# Nanobody substitutions against a bacterial PD(D/E)XK endonuclease domain protein

## The starting design and how it sits

The starting design is a 117-residue nanobody directed at a bacterial PD(D/E)XK endonuclease domain-containing protein.

Target sequence: MPTRQTKTIETTHQAMKNTAYENIVKGWLMQDGWQVFSPELDHGHQTDVLISDGDRYYRIQVKTVESKSKEHTVDRMWKDDNSIDAVVYFAHNSDWGLVAPAFKEKKRTLGHPDHFSFSKFSPKEFLAAFHSIPNG

Starting nanobody: DVQLVESGGGVVQPGGSLRLSCVASGYYFSRYSMGWYRQAPGKEREKVAHIFTDGSTEYADSAKGRFTISRDESKNTVYLQMNSLRPEDTAAYYCRALYFFGRLDYWGQGTLVTVSS

Predicted structure:
Amino acid sequence: MPTRQTKTIETTHQAMKNTAYENIVKGWLMQDGWQVFSPELDHGHQTDVLISDGDRYYRIQVKTVESKSKEHTVDRMWKDDNSIDAVVYFAHNSDWGLVAPAFKEKKRTLGHPDHFSFSKFSPKEFLAAFHSIPNG
Amino acid sequence: DVQLVESGGGVVQPGGSLRLSCVASGYYFSRYSMGWYRQAPGKEREKVAHIFTDGSTEYADSAKGRFTISRDESKNTVYLQMNSLRPEDTAAYYCRALYFFGRLDYWGQGTLVTVSS
């Protein structure tokens, strides 16, 4: 669970959690050797992190989820699977995250068989999951 | 190209055990993460277990404590040891090999597991 010791308004705190996870993902991918880019203007583009291995570019969305259970569904937060390549979910009040390929259906269960879990405290597990996802 | 051949399925009584094997043909076995999936009639395919290239594993809640996935690099083989089998484990079991954003995504033909009294 994130530790909060600094008082701030609730809406600022919520906005900063997702930004913190975006920066964590960037840092983990930098350690893995990716070229990592932050979109300067993200309005309407759906991409939080852009990466490249020198051959291809991959568009990544990072989302915080409030569910404690992987049996819950999530809404697709992009127009279709052509707008991003992968989404990374961080559980707000649990110690897990999920990596998923961009899916096309409007809703999908968090526990979908194409999704791979990692511990929020393990860059190694994140990278293993990230490298294992199929195309959406 | 990679071909995946499953074996070890069969009919077993509740409480019994089976060991599924998936032999991967082709080079670079160490690059693939591998998983076991199952599909019962009338149900959606579900992931049962997955083993990553670094040896770490992931299990569905229904499999935890009963099933163990492992890999043998010298034989290009992934195993699923299934213990304490229940009738609800009855399904076709499929092996899957994955590499890097679907650059490689291969399925086996499946092996049938039937758990009945």
């Amino acid at each position: 669970m994130p530790t909060r010791q600094t008082k701030t308004i609730e809406t600022t705190h919520q906005a900063m959690k997702n930004t913190a996870y975006e920066n964590i993902v960037k840092g983990w991918l930098m350690q893995d050797g990716w070229q990592v880019f932050s979109p300067e203007l993200d309005h309407g583009h759906q991409t939080d992190v852009l990466i490249s291995d020198g051959d291809r570019y991959y568009r990544i969305q990072v989302k915080t989820v409030e569910s404690k259970s992987k049996e819950h569904t999530v809404d697709r937060m992009w127009k279709d699977d052509n707008s991003i390549d992968a989404v990374v979910y961080f559980a707000h009040n649990s110690d897990w995250g999920l990596v998923a390929p961009a899916f096309k259906e409007k809703k999908r269960t968090l526990g979908h068989p194409d999704h791979f879990s990692f511990s929020k405290f393990s860059p190694k597990e994140f990278l293993a999951a990230f490298h294992s996802i199929p195309n959406g | 190209d990679v071909q995946l051949v499953e074996s070890g399925g069969g009919v077993v009584q509740p409480g019994g055990s089976l060991r599924l094997s998936c032999v991967a043909s082709g080079y670079y076995f160490s690059r693939y993460s591998m998983g076991w999936y199952r599909q019962a009639p009338g149900k959606e395919r579900e992931k049962v277990a997955h083993i990553f290239t670094d040896g770490s594993t992931e299990y569905a809640d229904s499999a935890k404590g009963r099933f163990t996935i492992s890999r043998d690099e010298s034989k290009n083989t992934v195993y699923l040891q299934m213990n304490s089998l229940r009738p609800e484990d009855t399904a076709a079991y499929y092996c899957r090999a994955l590499y890097f954003f679907g650059r490689l995504d291969y399925w086996g033909q499946g092996t049938l597991v039937t758990v009945s009294s």

All structures and binding outcomes here are a computer model's predictions, not measurements. Residues are numbered sequentially along each chain, without an antibody numbering scheme.

The nanobody sits mainly against the target's C-terminal region. In its CDR3 loop, Phe100 and Phe101 lie among target residues including Tyr58, Phe130 and His131, while the backbone hydrogen-bonds to target His131 and Ile133. Binder Arg96 forms a salt bridge with target Asp114. Binder Lys47, His50, Phe52 and Leu98 gather around target Phe116, and binder Ser33 and Glu58 hydrogen-bond to target Ser132 and Ser117, respectively.

Each candidate carries one substitution in the nanobody and is compared with the parent, the best design up to that point.

## Candidate 1: p.Tyr99Asn

What happens when a CDR3 tyrosine becomes a small, polar asparagine?

Prediction: The effect is strongly negative. Tyr99 only grazes target His131, yet with asparagine the model finds no reliable binding arrangement. So slight a contact does not explain the loss.

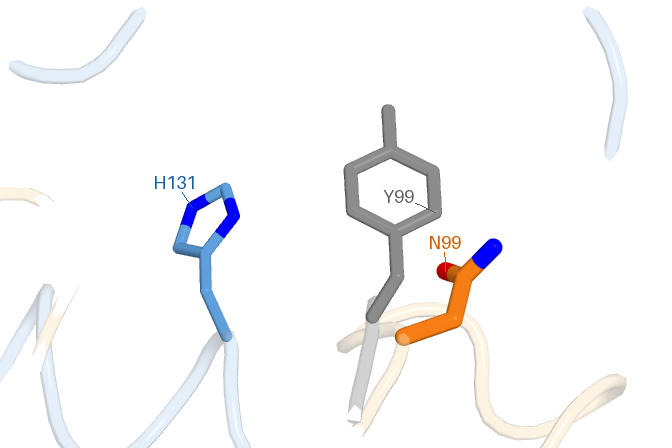
The p.Tyr99Asn site near target His131, with the old side chain in gray, the new one in orange and target residues in blue. Here and below, any dashes link polar atoms that lie close in one sampled model; a bond that most other predictions lack is treated as absent in the text.

## Candidate 2: p.Arg96Ser

How does serine compare with arginine at the base of CDR3?

Prediction: A large loss is computed. Arg96 pairs with target Asp114 and rests against Pro134, whereas the serine candidate has no dependable pose. Serine is short and uncharged, so it probably replaces neither interaction.

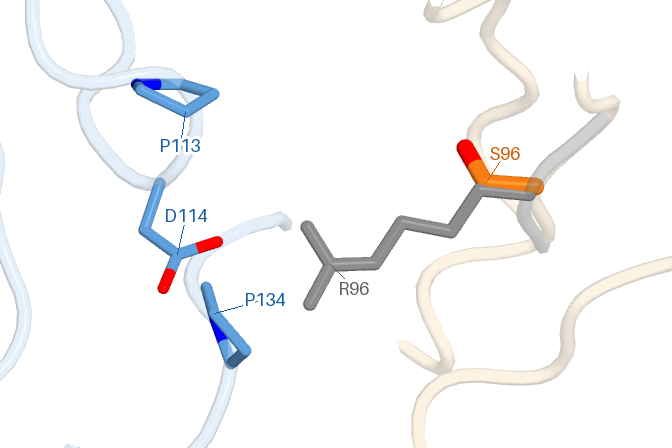
The p.Arg96Ser site with target Pro113, Asp114 and Pro134, overlaid on the parent's pose.

## Candidate 3: p.Ser56Tyr

What does an aromatic ring do in place of this CDR2 serine?

Prediction: Computed binding is much weaker. Binder Ser56 just brushes target Ala128, and with tyrosine the placement of the nanobody becomes uncertain. The ring may be too bulky beside the target helix, though the contacts do not establish this.

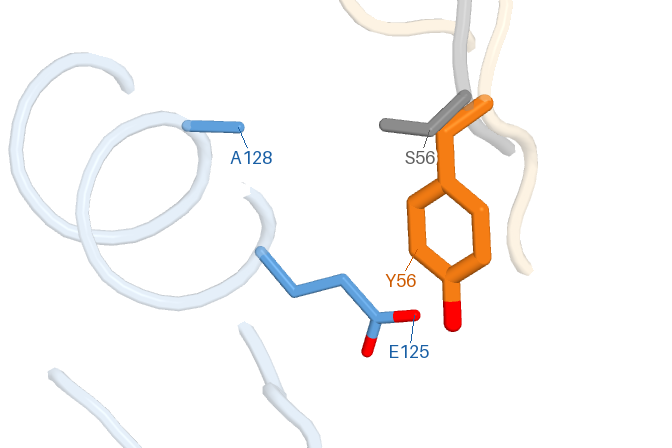
The p.Ser56Tyr site with target Glu125 and Ala128.

## Candidate 4: p.Gly102Leu

What follows when a flexible CDR3 glycine becomes leucine?

Prediction: The effect is positive, and this candidate becomes the parent. Gly102 has a backbone hydrogen bond to target Ile133, while Leu102 makes no lasting target contact.

The neighbors rearrange. Binder Leu98 gains packing against target Ser132, Tyr99 against His131, and Phe100 against Asp85. Binder Phe100 leaves target Trp34, and Phe101 loses both its contact with Ala86 and its backbone bond to Ile133. Leucine restricts the backbone more than glycine does, so the benefit may come from a reshaped loop.

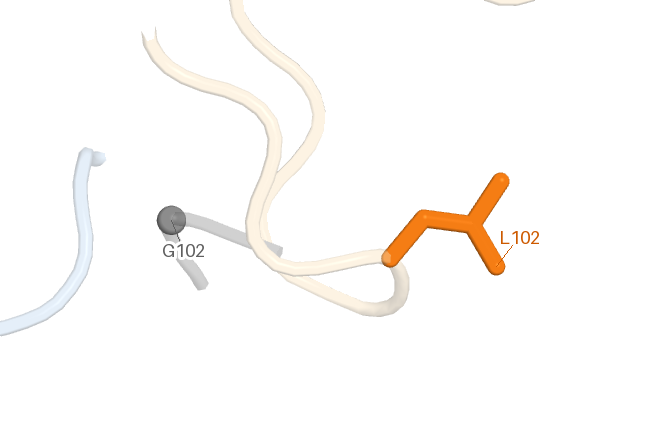
The p.Gly102Leu site, with the old binder overlaid on the new pose and no target residue close enough to draw.

## Candidate 5: p.Arg96Lys

What is the effect of exchanging one positive CDR3 side chain for another?

Prediction: The exchange is computed to be highly unfavorable. Arg96 bridges to target Asp114 and touches Pro134, but lysine yields no trustworthy complex. Since serine also fares badly, the site seems to need arginine's reach and flat guanidinium group as well as its charge.

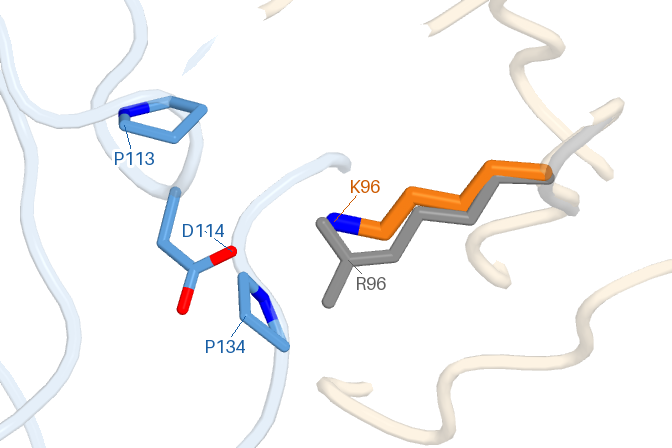
The p.Arg96Lys site with target Pro113, Asp114 and Pro134, overlaid on the parent's pose.

## Candidate 6: p.Phe101Leu

How does an aliphatic side chain compare with this CDR3 ring?

Prediction: Modelled binding is far weaker. Phe101 lies against target Trp34, Tyr58, Phe130 and His131. Leucine keeps only Trp34 and picks up target Asp53, while binder Phe100 loses target Asp85. A broad ring appears to suit this aromatic patch better than a branched chain.

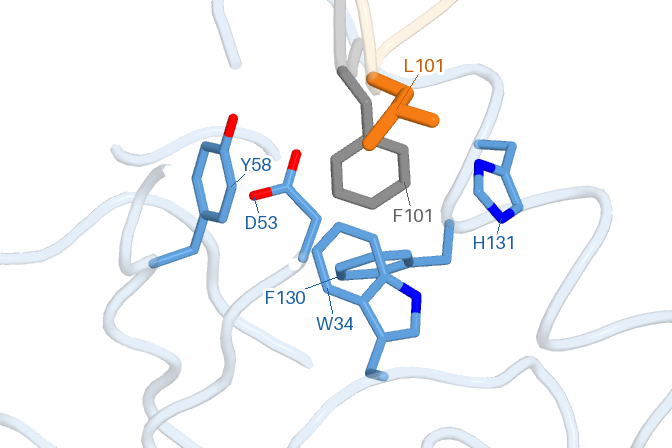
The p.Phe101Leu site with target Trp34, Asp53, Tyr58, Phe130 and His131.

## Candidate 7: p.Phe100Leu

What does the same exchange do one position earlier?

Prediction: The result is a large computed loss. In the parent, Phe100 contacts target Tyr58, Asp85, Phe130, His131, Ile133, Pro134 and Asn135, and its backbone bonds to that of His131. With leucine the model cannot place the nanobody confidently, perhaps because the smaller side chain underfills this site.

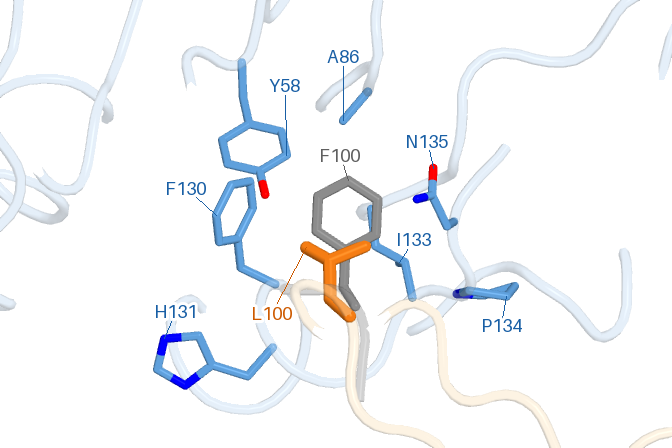
The p.Phe100Leu site with target residues including Tyr58, Phe130, His131 and Ile133.

## Candidate 8: p.Phe100His

And what of histidine, a different aromatic residue, at this position?

Prediction: The effect is strongly negative. Phenylalanine's packing among target Tyr58, Phe130 and Ile133 gives way to an uncertain pose. Histidine is smaller and more polar. Taken with leucine, this suggests that the site needs a ring that is both large and nonpolar.

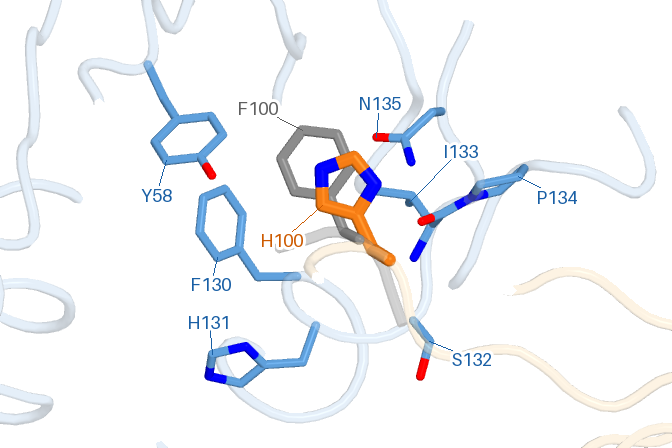
The p.Phe100His site with target Tyr58 and Phe130 through Asn135.

## Candidate 9: p.Phe52Gly

What happens when this CDR2 side chain is removed?

Prediction: Removal is computed to be very unfavorable. Phe52 spans target Phe116 on a strand and Ala128 and Ser132 on a helix, and no convincing pose emerges without it. Glycine probably leaves a gap there and may also loosen the loop.

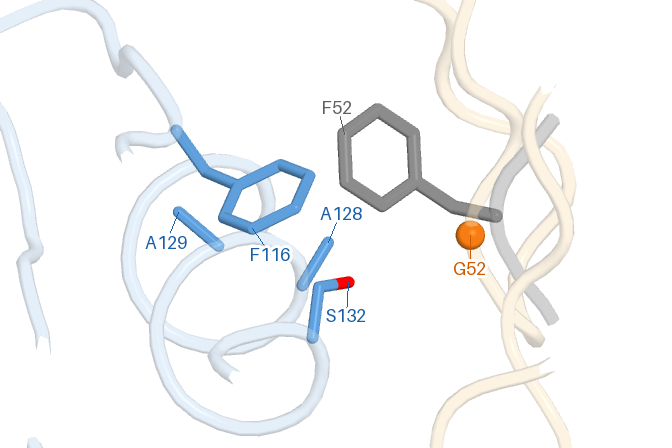
The p.Phe52Gly site with target Phe116, Ala128, Ala129 and Ser132.

## Candidate 10: p.Phe100Pro

How does CDR3 respond to a rigid proline?

Prediction: Computed binding is much weaker. Phe100 combines extensive packing with a backbone bond to target His131, while the proline candidate lacks a reliable pose. Proline removes the aromatic surface and may also distort the backbone.

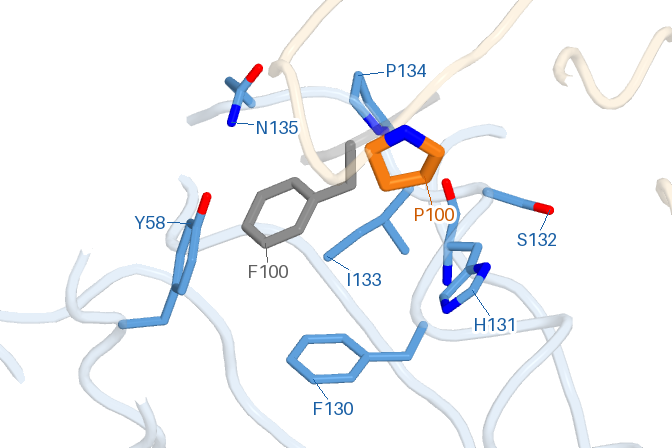
The p.Phe100Pro site with target Tyr58 and Phe130 through Asn135, overlaid on the parent's pose.

## Candidate 11: p.Phe100Arg

What does a long, positively charged side chain do here?

Prediction: A large loss is computed, with no well-defined complex. Although target Asp85 borders Phe100, so do Tyr58, Phe130, Ile133 and Pro134. Those largely nonpolar neighbors probably accommodate a compact ring better than a flexible, charged chain.

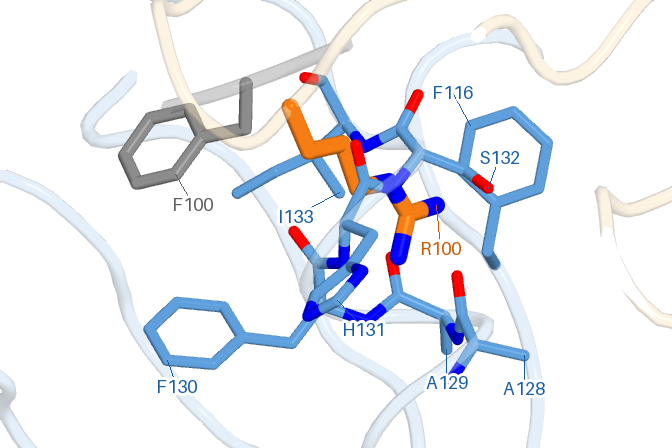
The p.Phe100Arg site with target Phe116 and Ala128 through Ile133, overlaid on the parent's pose.

## Candidate 12: p.Leu98Ala

What comes of shortening this CDR3 leucine?

Prediction: The effect is sharply negative. Leu98 fits against target Phe116, Ser132 and Pro134, and with alanine the pose is in doubt. A methyl group is probably too short to bridge these residues.

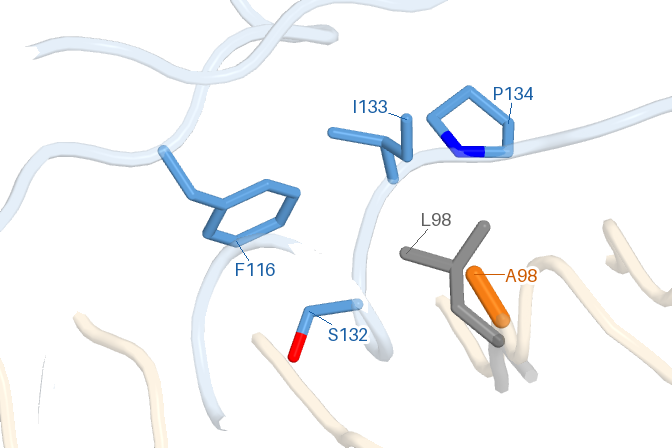
The p.Leu98Ala site with target Phe116, Ser132, Ile133 and Pro134.

## Candidate 13: p.Phe101Gly

How does glycine compare with phenylalanine in mid-CDR3?

Prediction: Glycine is computed to be highly unfavorable. It has no side chain to meet target Trp34, Tyr58, Phe130 and His131, and the model settles on no credible pose. As with leucine here, lost aromatic packing is the likely cause.

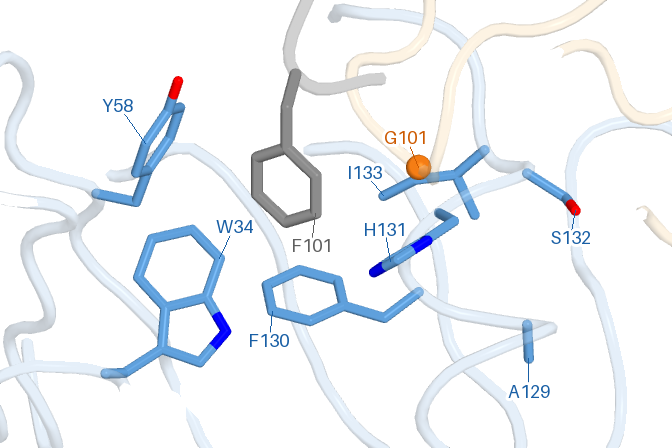
The p.Phe101Gly site with target residues including Trp34, Tyr58, Phe130 and His131, overlaid on the parent's pose.

## Candidate 14: p.Glu58Gln

What happens when a CDR2 acid becomes its neutral amide?

Prediction: Computed binding is stronger, so the new parent is p.Glu58Gln/p.Gly102Leu. Binder Glu58 hydrogen-bonds to the side chain of target Ser117, whereas Gln58 bonds to its backbone. Glutamine has similar reach, can donate as well as accept hydrogen bonds, and costs less to shield from water, which may suit this uncharged partner.

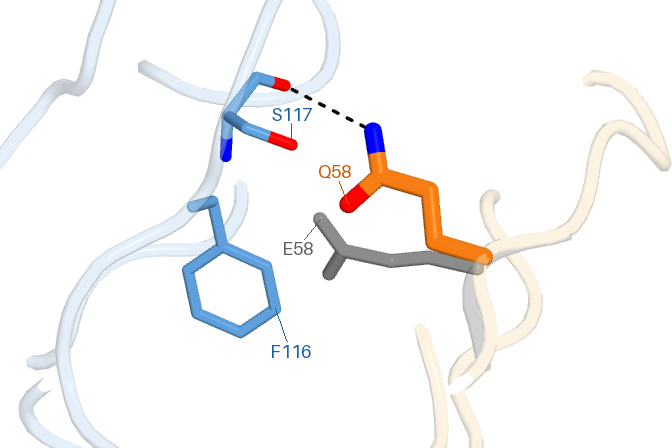
The p.Glu58Gln site with target Phe116 and Ser117.

## Candidate 15: p.Leu98Asp

What is the effect of an acid in place of the CDR3 leucine?

Prediction: A large loss is computed. Leucine's contacts with target Phe116, Ser132 and Pro134 give way to an unresolved pose. Aspartate brings charge to a mostly nonpolar spot and, like alanine, probably supplies too little hydrophobic bulk.

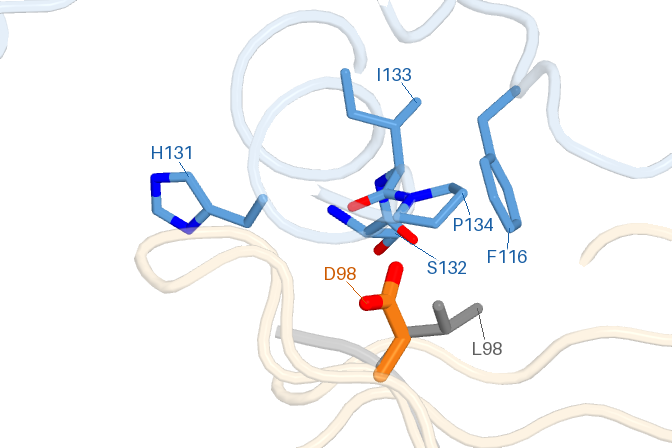
The p.Leu98Asp site with target Phe116 and His131 through Pro134, overlaid on the parent's pose.

## Candidate 16: p.Asp54Gly

What follows from replacing this CDR2 aspartate with glycine?

Prediction: Modelled binding is essentially unchanged, and the parent is kept. Asp54 rests against target Lys124, while glycine makes no persistent contact. The interaction seems to contribute little despite the opposite charges, perhaps because it is exposed to water.

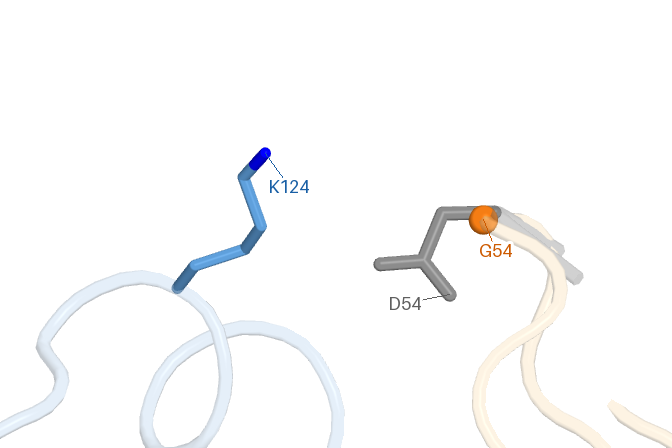
The p.Asp54Gly site with target Lys124.

## Candidate 17: p.Tyr99Asn

How does this CDR3 asparagine fare in the p.Glu58Gln/p.Gly102Leu parent?

Prediction: A gain is computed, and the substitution is carried forward. Tyr99 packs against target His131, whereas Asn99 only skims His131 and Ile133. Binder Ser33 gains packing against target Ser132, but these small shifts do not clearly explain the gain.

The same substitution gives a large predicted loss in the starting design. The neighboring Leu102 may change what the loop tolerates, but Gln58 is also present, so neither can be credited alone.

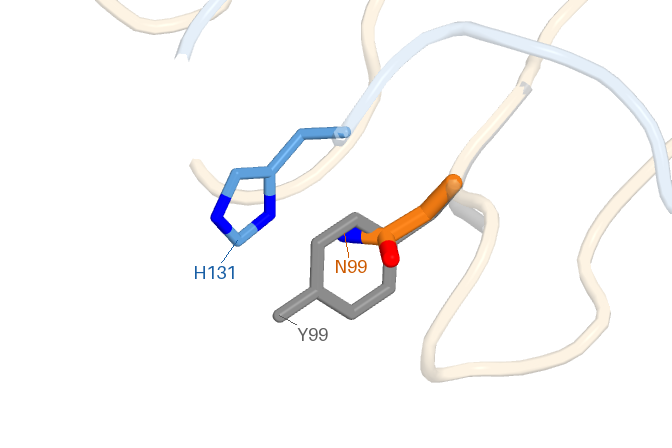
The p.Tyr99Asn site with target His131.

## The resulting design

The best design overall is p.Glu58Gln/p.Tyr99Asn/p.Gly102Leu. Its predicted binding is much stronger than that of the starting nanobody, and its interface is modelled with confidence.

Final nanobody: DVQLVESGGGVVQPGGSLRLSCVASGYYFSRYSMGWYRQAPGKEREKVAHIFTDGSTQYADSAKGRFTISRDESKNTVYLQMNSLRPEDTAAYYCRALNFFLRLDYWGQGTLVTVSS

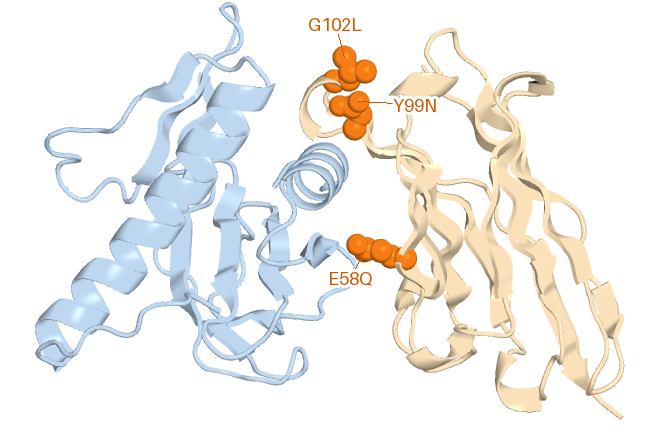
The whole final complex, with the target in pale blue, the binder in pale orange and the substituted side chains as orange spheres.

## What this target wants from a binder

The predictions favor a hydrophobic core with closely matched shapes. Binder positions 100 and 101 prefer phenylalanine against the target's aromatic patch around Tyr58, Phe130 and His131. Binder Leu98 supplies nonpolar bulk between target Phe116 and Pro134, and Phe52 covers Phe116 and the adjacent helix. Among polar contacts, the predictions favor arginine at binder position 96, facing target Asp114, and glutamine at 58, facing Ser117.

Leucine at binder position 102 is favored despite making no steady contact, and asparagine at 99 is favored only in the design already carrying Leu102 and Gln58. Binder Asp54 appears dispensable, although it forms a salt bridge with target Lys124 in the final model.

The predictions argue against shrinking the core side chains, placing charge at binder position 98 or 100, putting histidine or proline at 100, and replacing Ser56 with a bulky tyrosine. They also disfavor leucine for either CDR3 phenylalanine and lysine for Arg96, conservative as those substitutions look.